# Side-chain swaps in a nanobody against a YdhG-like domain-containing protein

The target was a YdhG-like domain-containing protein.

Target sequence: MNPSERIDQQIAALNDWRGHMMTRLRKLILEADPDITEEWKWETAVWSHQGLVCAVGAFKQTIKMNFFQGAFLEDPQKLFNAGLDAKKTRAIDFREGHTVDESALKDLIRAAVAHNSGGKRG

Starting nanobody, numbered sequentially along the chain: EVQLVESGGGLVQPGGSLTLSCAASGFSIRSFNPAWYRQAPGKKRELVAYIDILGDTDYMKSVKGRFTISRDNAKNSVYLQMNSLRAEDTAVYYCAAERFSGELVYWGQGTLVTVSS

All structures and outcomes were computed rather than measured, with each effect judged by comparing the scores of predicted interfaces.

## 1. G102S

The first swap replaced G102 in the nanobody's CDR3, which only grazed the target's A58 and F59. Predicted affinity increased, and this variant became the incumbent, the design to beat and to build on. Serine made the same marginal contacts, so these did not explain the gain. Replacing a flexible glycine may have steadied the loop.

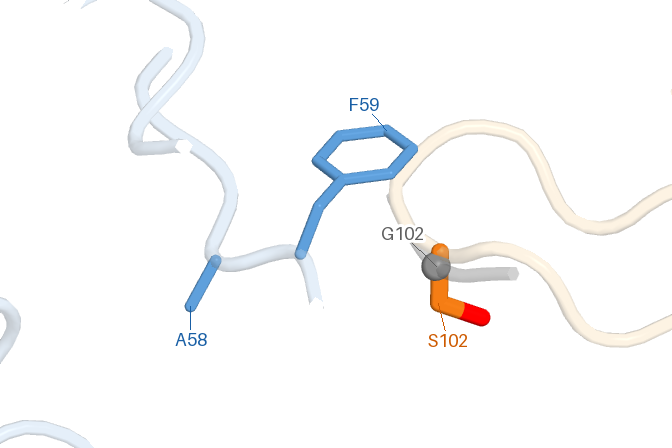
G102S beside target A58 and F59, with the old residue in gray, the new side chain in orange and target residues in blue. Dashes in these pictures mark polar contacts in a single prediction; the discussion ignores those that don't recur across predictions.

## 2. S101D

Next door in CDR3, S101 rested against the target's T44 and hydrogen-bonded to it. Aspartate here was predicted to weaken binding severely, and serine stayed. The variant could not be placed on the target with confidence. A plausible cause was the cost of stripping water from a carboxylate at a spot that had held a small, neutral hydroxyl.

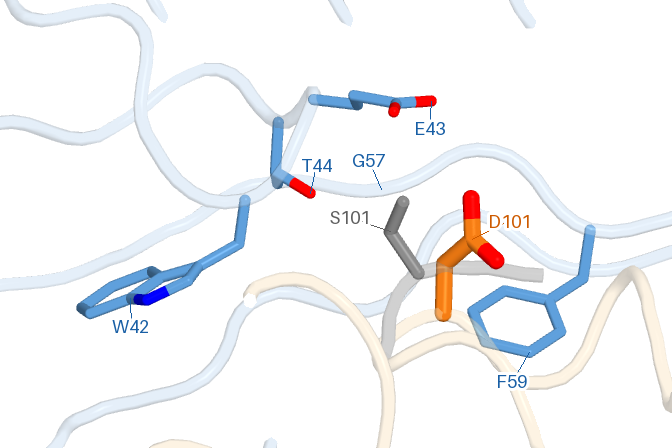
S101D laid onto the earlier design's pose, with target W42, E43, T44, G57 and F59.

## 3. L54S

L54 in CDR2, which lay against the target's W42 and L52, was changed to serine. Predicted affinity decreased sharply, so the incumbent stood. No reliable binding mode emerged. Leucine offers a nonpolar surface well matched to a tryptophan and another leucine, and serine was probably too short and too polar to cover that patch.

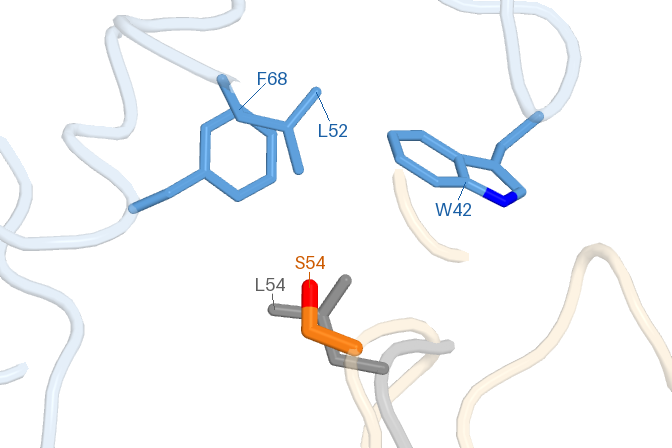
L54S with target W42, L52 and F68.

## 4. S102F

This variant put phenylalanine in place of the incumbent's S102, which brushed the target's A58 and F59. It was far inferior by the score and was dropped. The modelled complex was too uncertain to supply contacts. Although an aromatic ring could in principle pair with F59, the results with glycine, serine and phenylalanine together suggested that this part of CDR3 had room only for a small residue.

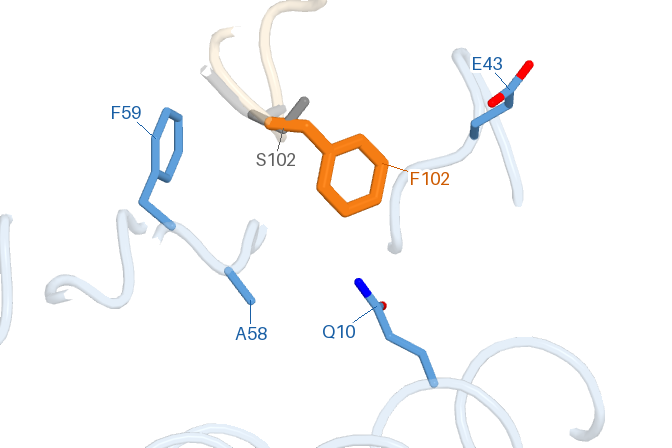
S102F superimposed on the earlier design's pose, with target Q10, E43, A58 and F59.

## 5. E103L

In CDR3, E103 lay along the target's F59 and K60 and formed a hydrogen bond to the K60 backbone. Swapping it for leucine was predicted to diminish binding greatly, and glutamate was retained. The nanobody no longer had a well-defined position on the target. Leucine has carbon to offer for packing but cannot accept a hydrogen bond through its side chain, so the missing carboxylate was the likely problem.

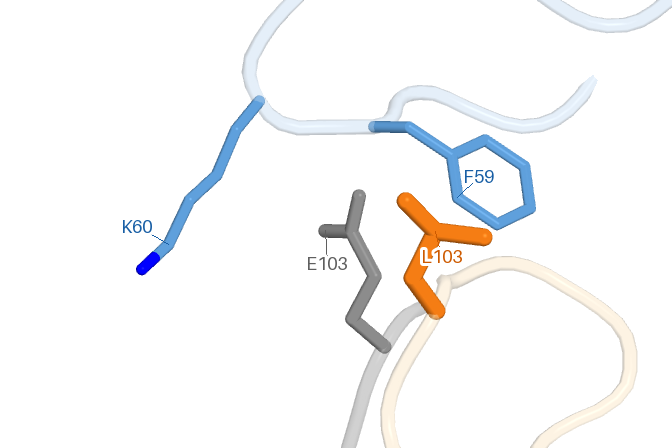
E103L beside target F59 and K60.

## 6. F32Y

F32 in CDR1 had no consistent contact with the target, and the swap to tyrosine added just a hydroxyl. Predicted affinity decreased, leaving the incumbent in place. Y32 also made no steady contact, while the nanobody's L54 picked up one with the target's F68. Neither observation accounted for the loss. The hydroxyl may have disturbed the way the binding loops were supported from within.

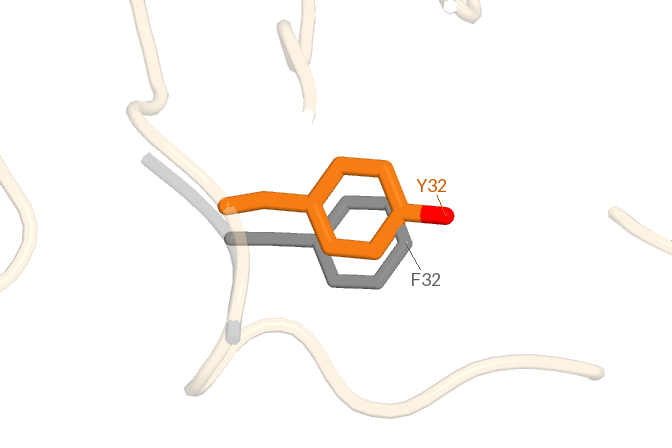
F32Y, with no target residue near enough to be drawn.

## 7. I53F

I53 in CDR2 leaned on the target's W42 and was enlarged to phenylalanine. The swap was predicted to weaken binding drastically and was not kept. With no trustworthy pose to inspect, the reason could only be inferred. Both side chains are hydrophobic, which pointed to shape: a broad, rigid ring probably could not fit where the compact, branched isoleucine met the tryptophan.

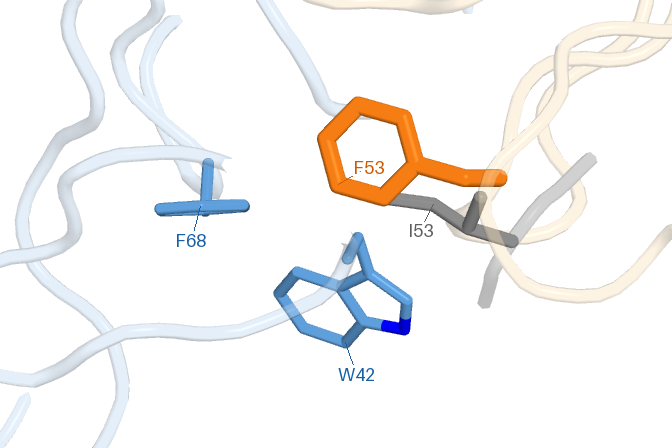
I53F with target W42 and F68.

## 8. R99K

R99 in CDR3 sat against the target's E43 and formed a salt bridge with it. Lysine in its place was predicted to boost binding, and the new incumbent carried G102S+R99K. K99 kept both the packing and the salt bridge, so the contacts gave no clear reason for the improvement. Its slimmer tip may have delivered the same positive charge with less crowding than arginine's guanidinium group.

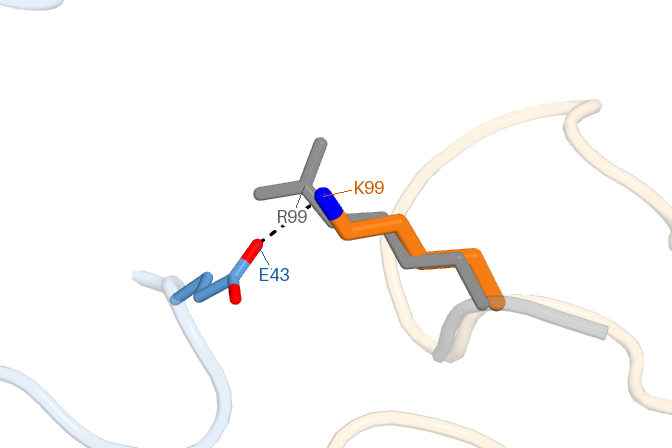
R99K beside target E43.

## 9. S31N

S31 in CDR1, which touched the target's W42 and E43, was swapped for asparagine. Predicted affinity was essentially unchanged, and the incumbent kept its serine. N31 preserved both contacts and added a hydrogen bond to E43. Such a bond replaces ones that both partners could make with water, which may be why it brought no net benefit.

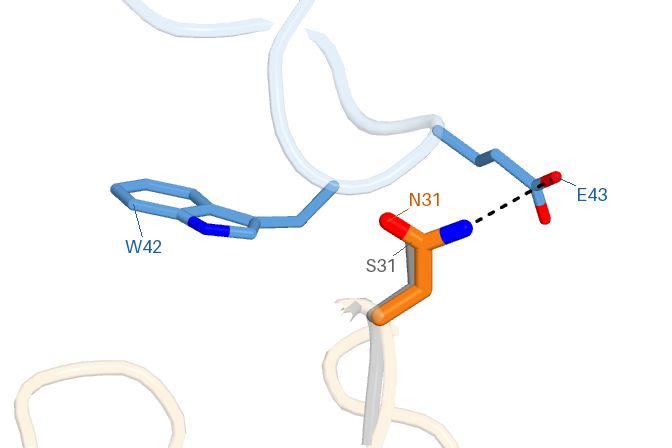
S31N with target W42 and E43.

## 10. F100V

The ring of F100 in CDR3 nestled among the target's W42, T44, A55, N66 and F68. The valine variant was far inferior by the score and went no further. It yielded no dependable arrangement of the two proteins. Valine is nonpolar too, but it is short and branches close to the backbone, so it probably could not reach across the surface that the ring had covered.

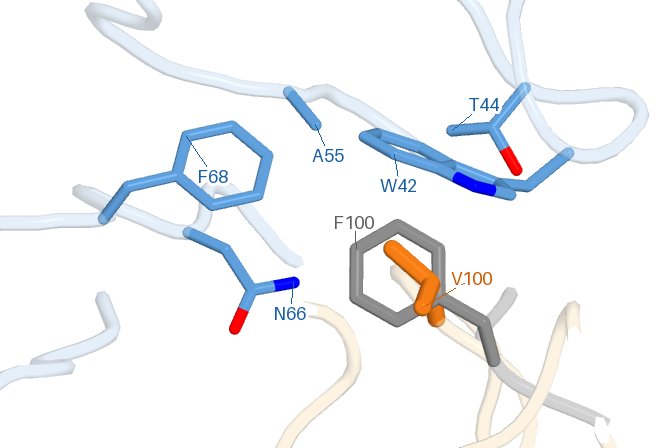
F100V among target W42, T44, A55, N66 and F68.

## 11. S101D

Aspartate was tried again at nanobody position 101, now with K99 present, replacing a serine that still touched and hydrogen-bonded to the target's T44. Predicted affinity decreased, though less steeply than before, and the swap was set aside.

This time the model could be interpreted. D101 left T44, lay against the target's G57, and formed hydrogen bonds to the G57 backbone and to N66. The nanobody's K99 also gained a hydrogen bond to the backbone of target W42. These bonds apparently did not repay the cost of bringing a negative charge into the interface at this spot.

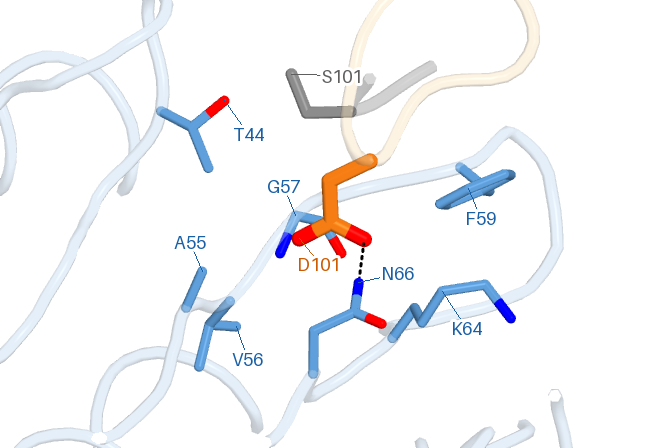
S101D with target T44, A55, V56, G57, F59, K64 and N66.

## 12. I53A

The nanobody's I53, still resting on the target's W42, was trimmed to alanine. Predicted affinity decreased steeply, and isoleucine remained. The complex could not be modelled with confidence. A lone methyl group presumably left too much of the tryptophan uncovered. Taken with I53F, this suggested a close steric fit that tolerated neither a large ring nor a much smaller side chain.

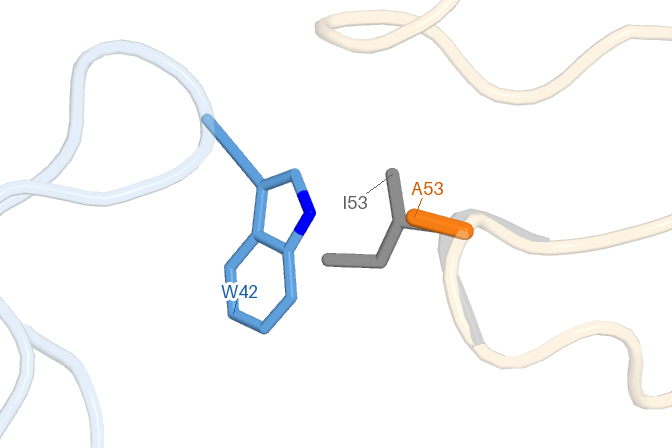
I53A laid onto the earlier design's pose, beside target W42.

## 13. D56E

D56 in CDR2 contacted the target's K88 and made a salt bridge with it. Lengthening it to glutamate gave a variant about level with the incumbent by the score, so aspartate stayed. E56 reproduced both interactions. Lysine is long and flexible, and K88 sat in a loop, so the pair could probably absorb an extra methylene group with little strain.

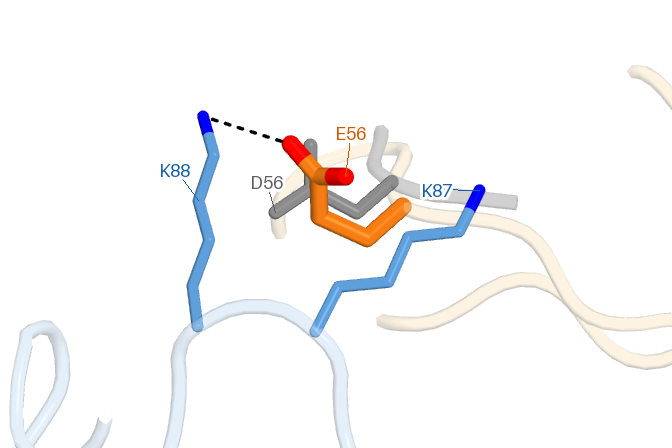
D56E with target K87 and K88.

## 14. K99Q

Glutamine replaced the nanobody's K99, the salt-bridge partner of the target's E43. This was predicted to diminish binding severely, and lysine was retained. Q99 only skimmed E43. Elsewhere, the nanobody's S31 lost its contact with E43, and its T57 lost a backbone hydrogen bond to the target's K87. Since arginine and lysine both held E43 and a neutral amide did not, positive charge appeared to be the main requirement here.

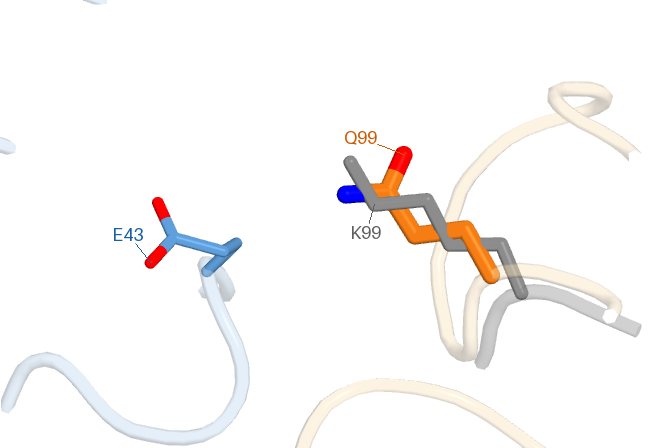
K99Q beside target E43.

## 15. S101L

This swap put leucine at S101 in CDR3, where serine contacted the target's T44 and shared a hydrogen bond with it. It was predicted to strengthen binding, and the incumbent became G102S+R99K+S101L.

L101 gave up the hydrogen bond but stayed against T44 and spread over the target's A55, V56, G57, K64 and N66, all in strands. Serine had apparently left this surface underfilled. Leucine could cover it without burying a charge, which would also explain why it fared so differently from the similarly sized aspartate.

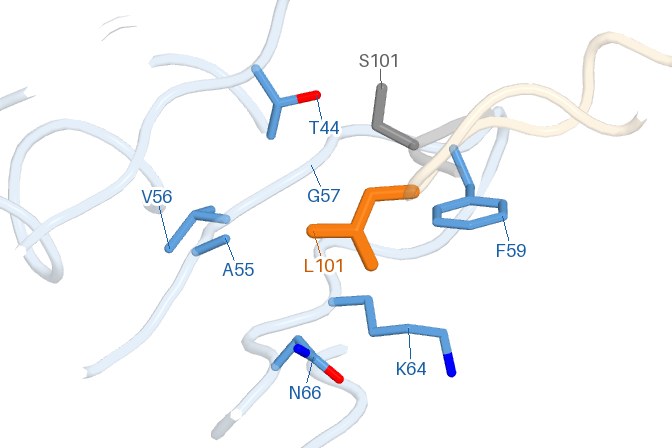
S101L with target T44, A55, V56, G57, F59, K64 and N66.

## 16. E103D

The nanobody's E103, lying against the target's F59 and K60 and bonded to the K60 backbone, was shortened to aspartate. Predicted affinity hardly moved, and the incumbent was unchanged. D103 kept the packing and the hydrogen bond. Set beside E103L, this implied that the carboxylate mattered more than the length of the chain carrying it.

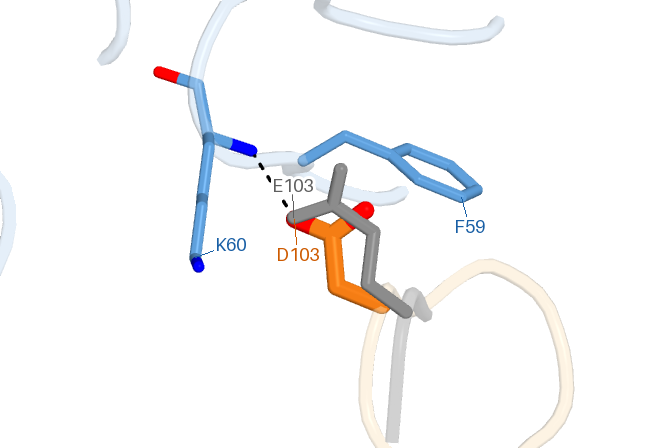
E103D beside target F59 and K60.

## 17. F100Q

In the incumbent, F100 contacted the target's W42, T44, A55 and F68. The variant with glutamine here was inferior by the score, so phenylalanine stayed. Q100 still reached W42 and T44 but lost A55 and F68, and the neighbouring L101 lost its contact with target N66.

The ring was probably needed to span the whole patch. Glutamine's greater reach may have made it less damaging than valine, although only this variant had L101 beside it, which blurred the comparison.

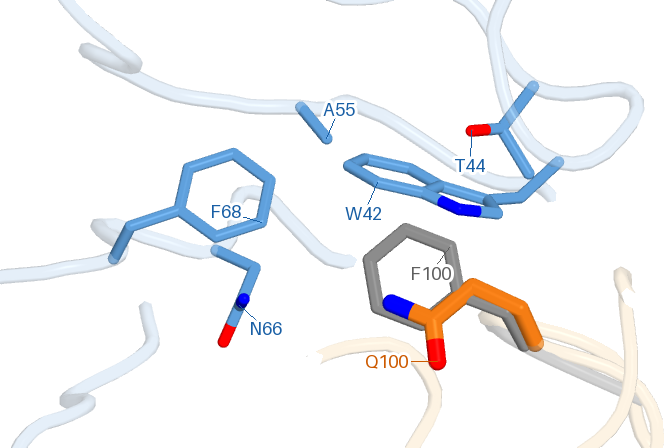
F100Q among target W42, T44, A55, N66 and F68.

## 18. R30V

R30 in CDR1 made only glancing contact with the target's W42. Valine was predicted to leave binding about the same and was not adopted. V30 was just as loosely associated with the tryptophan. That so large a change in size and charge made so little difference suggested that this side chain contributed little to the interface.

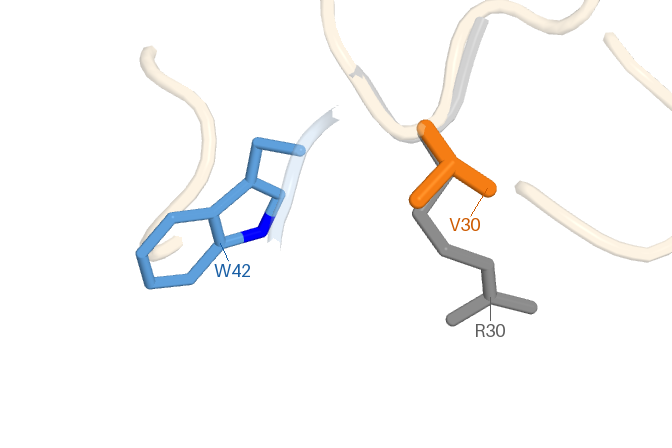
R30V near target W42.

## 19. D58I

D58 in the nanobody's CDR2, which just reached the target's K87, was swapped for isoleucine. The score did not meaningfully separate the variant from the incumbent, and aspartate remained. I58 had no persistent target contact. Despite their opposite charges, D58 and K87 had not formed a salt bridge, so there was probably little to lose.

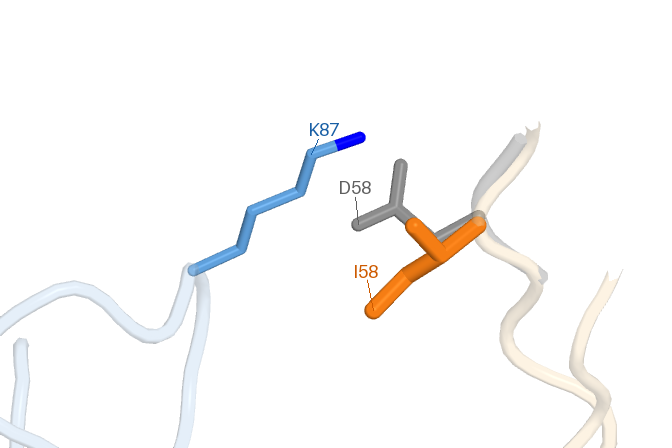
D58I near target K87.

## The best design and what the target favored

The best design overall was R99K+S101L+G102S, with all three swaps in CDR3. It was far superior to the starting nanobody by the score, and its interface was predicted with confidence.

Final sequence: EVQLVESGGGLVQPGGSLTLSCAASGFSIRSFNPAWYRQAPGKKRELVAYIDILGDTDYMKSVKGRFTISRDNAKNSVYLQMNSLRAEDTAVYYCAAEKFLSELVYWGQGTLVTVSS

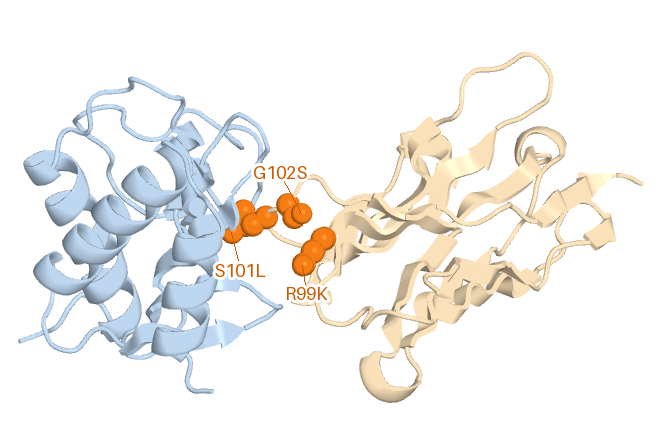
The whole final complex, with the target in pale blue, the nanobody in pale orange and the side chains that differ from the start as orange spheres.

The predictions favored a closely fitted nonpolar core around the target's W42 and the adjoining strands. On the nanobody, that meant isoleucine at 53 against W42, leucine at 54 against W42 and L52, and phenylalanine at 100 spanning W42, T44, A55 and F68. Leucine at 101 extended the cover across the strands, and position 102 did best with a small serine.

Around that core, they favored a positive charge at nanobody position 99 for the target's E43, with lysine ahead of arginine. Either acidic residue served at 103 to bond to the target's K60 backbone, and either served at 56 to pair with its K88. Nanobody position 31 accepted serine or asparagine against target W42 and E43, while the peripheral positions 30 and 58 were indifferent to the swaps tried.

The changes to avoid, by these predictions, were shrinking the side chains at 53, 54 or 100, putting a bulky ring at 53 or 102, removing the charge at 99 or 103, placing aspartate at 101, and adding a hydroxyl to F32. Extra hydrogen bonds did not by themselves raise predicted affinity, which responded more to good packing and to keeping the charged anchors in place.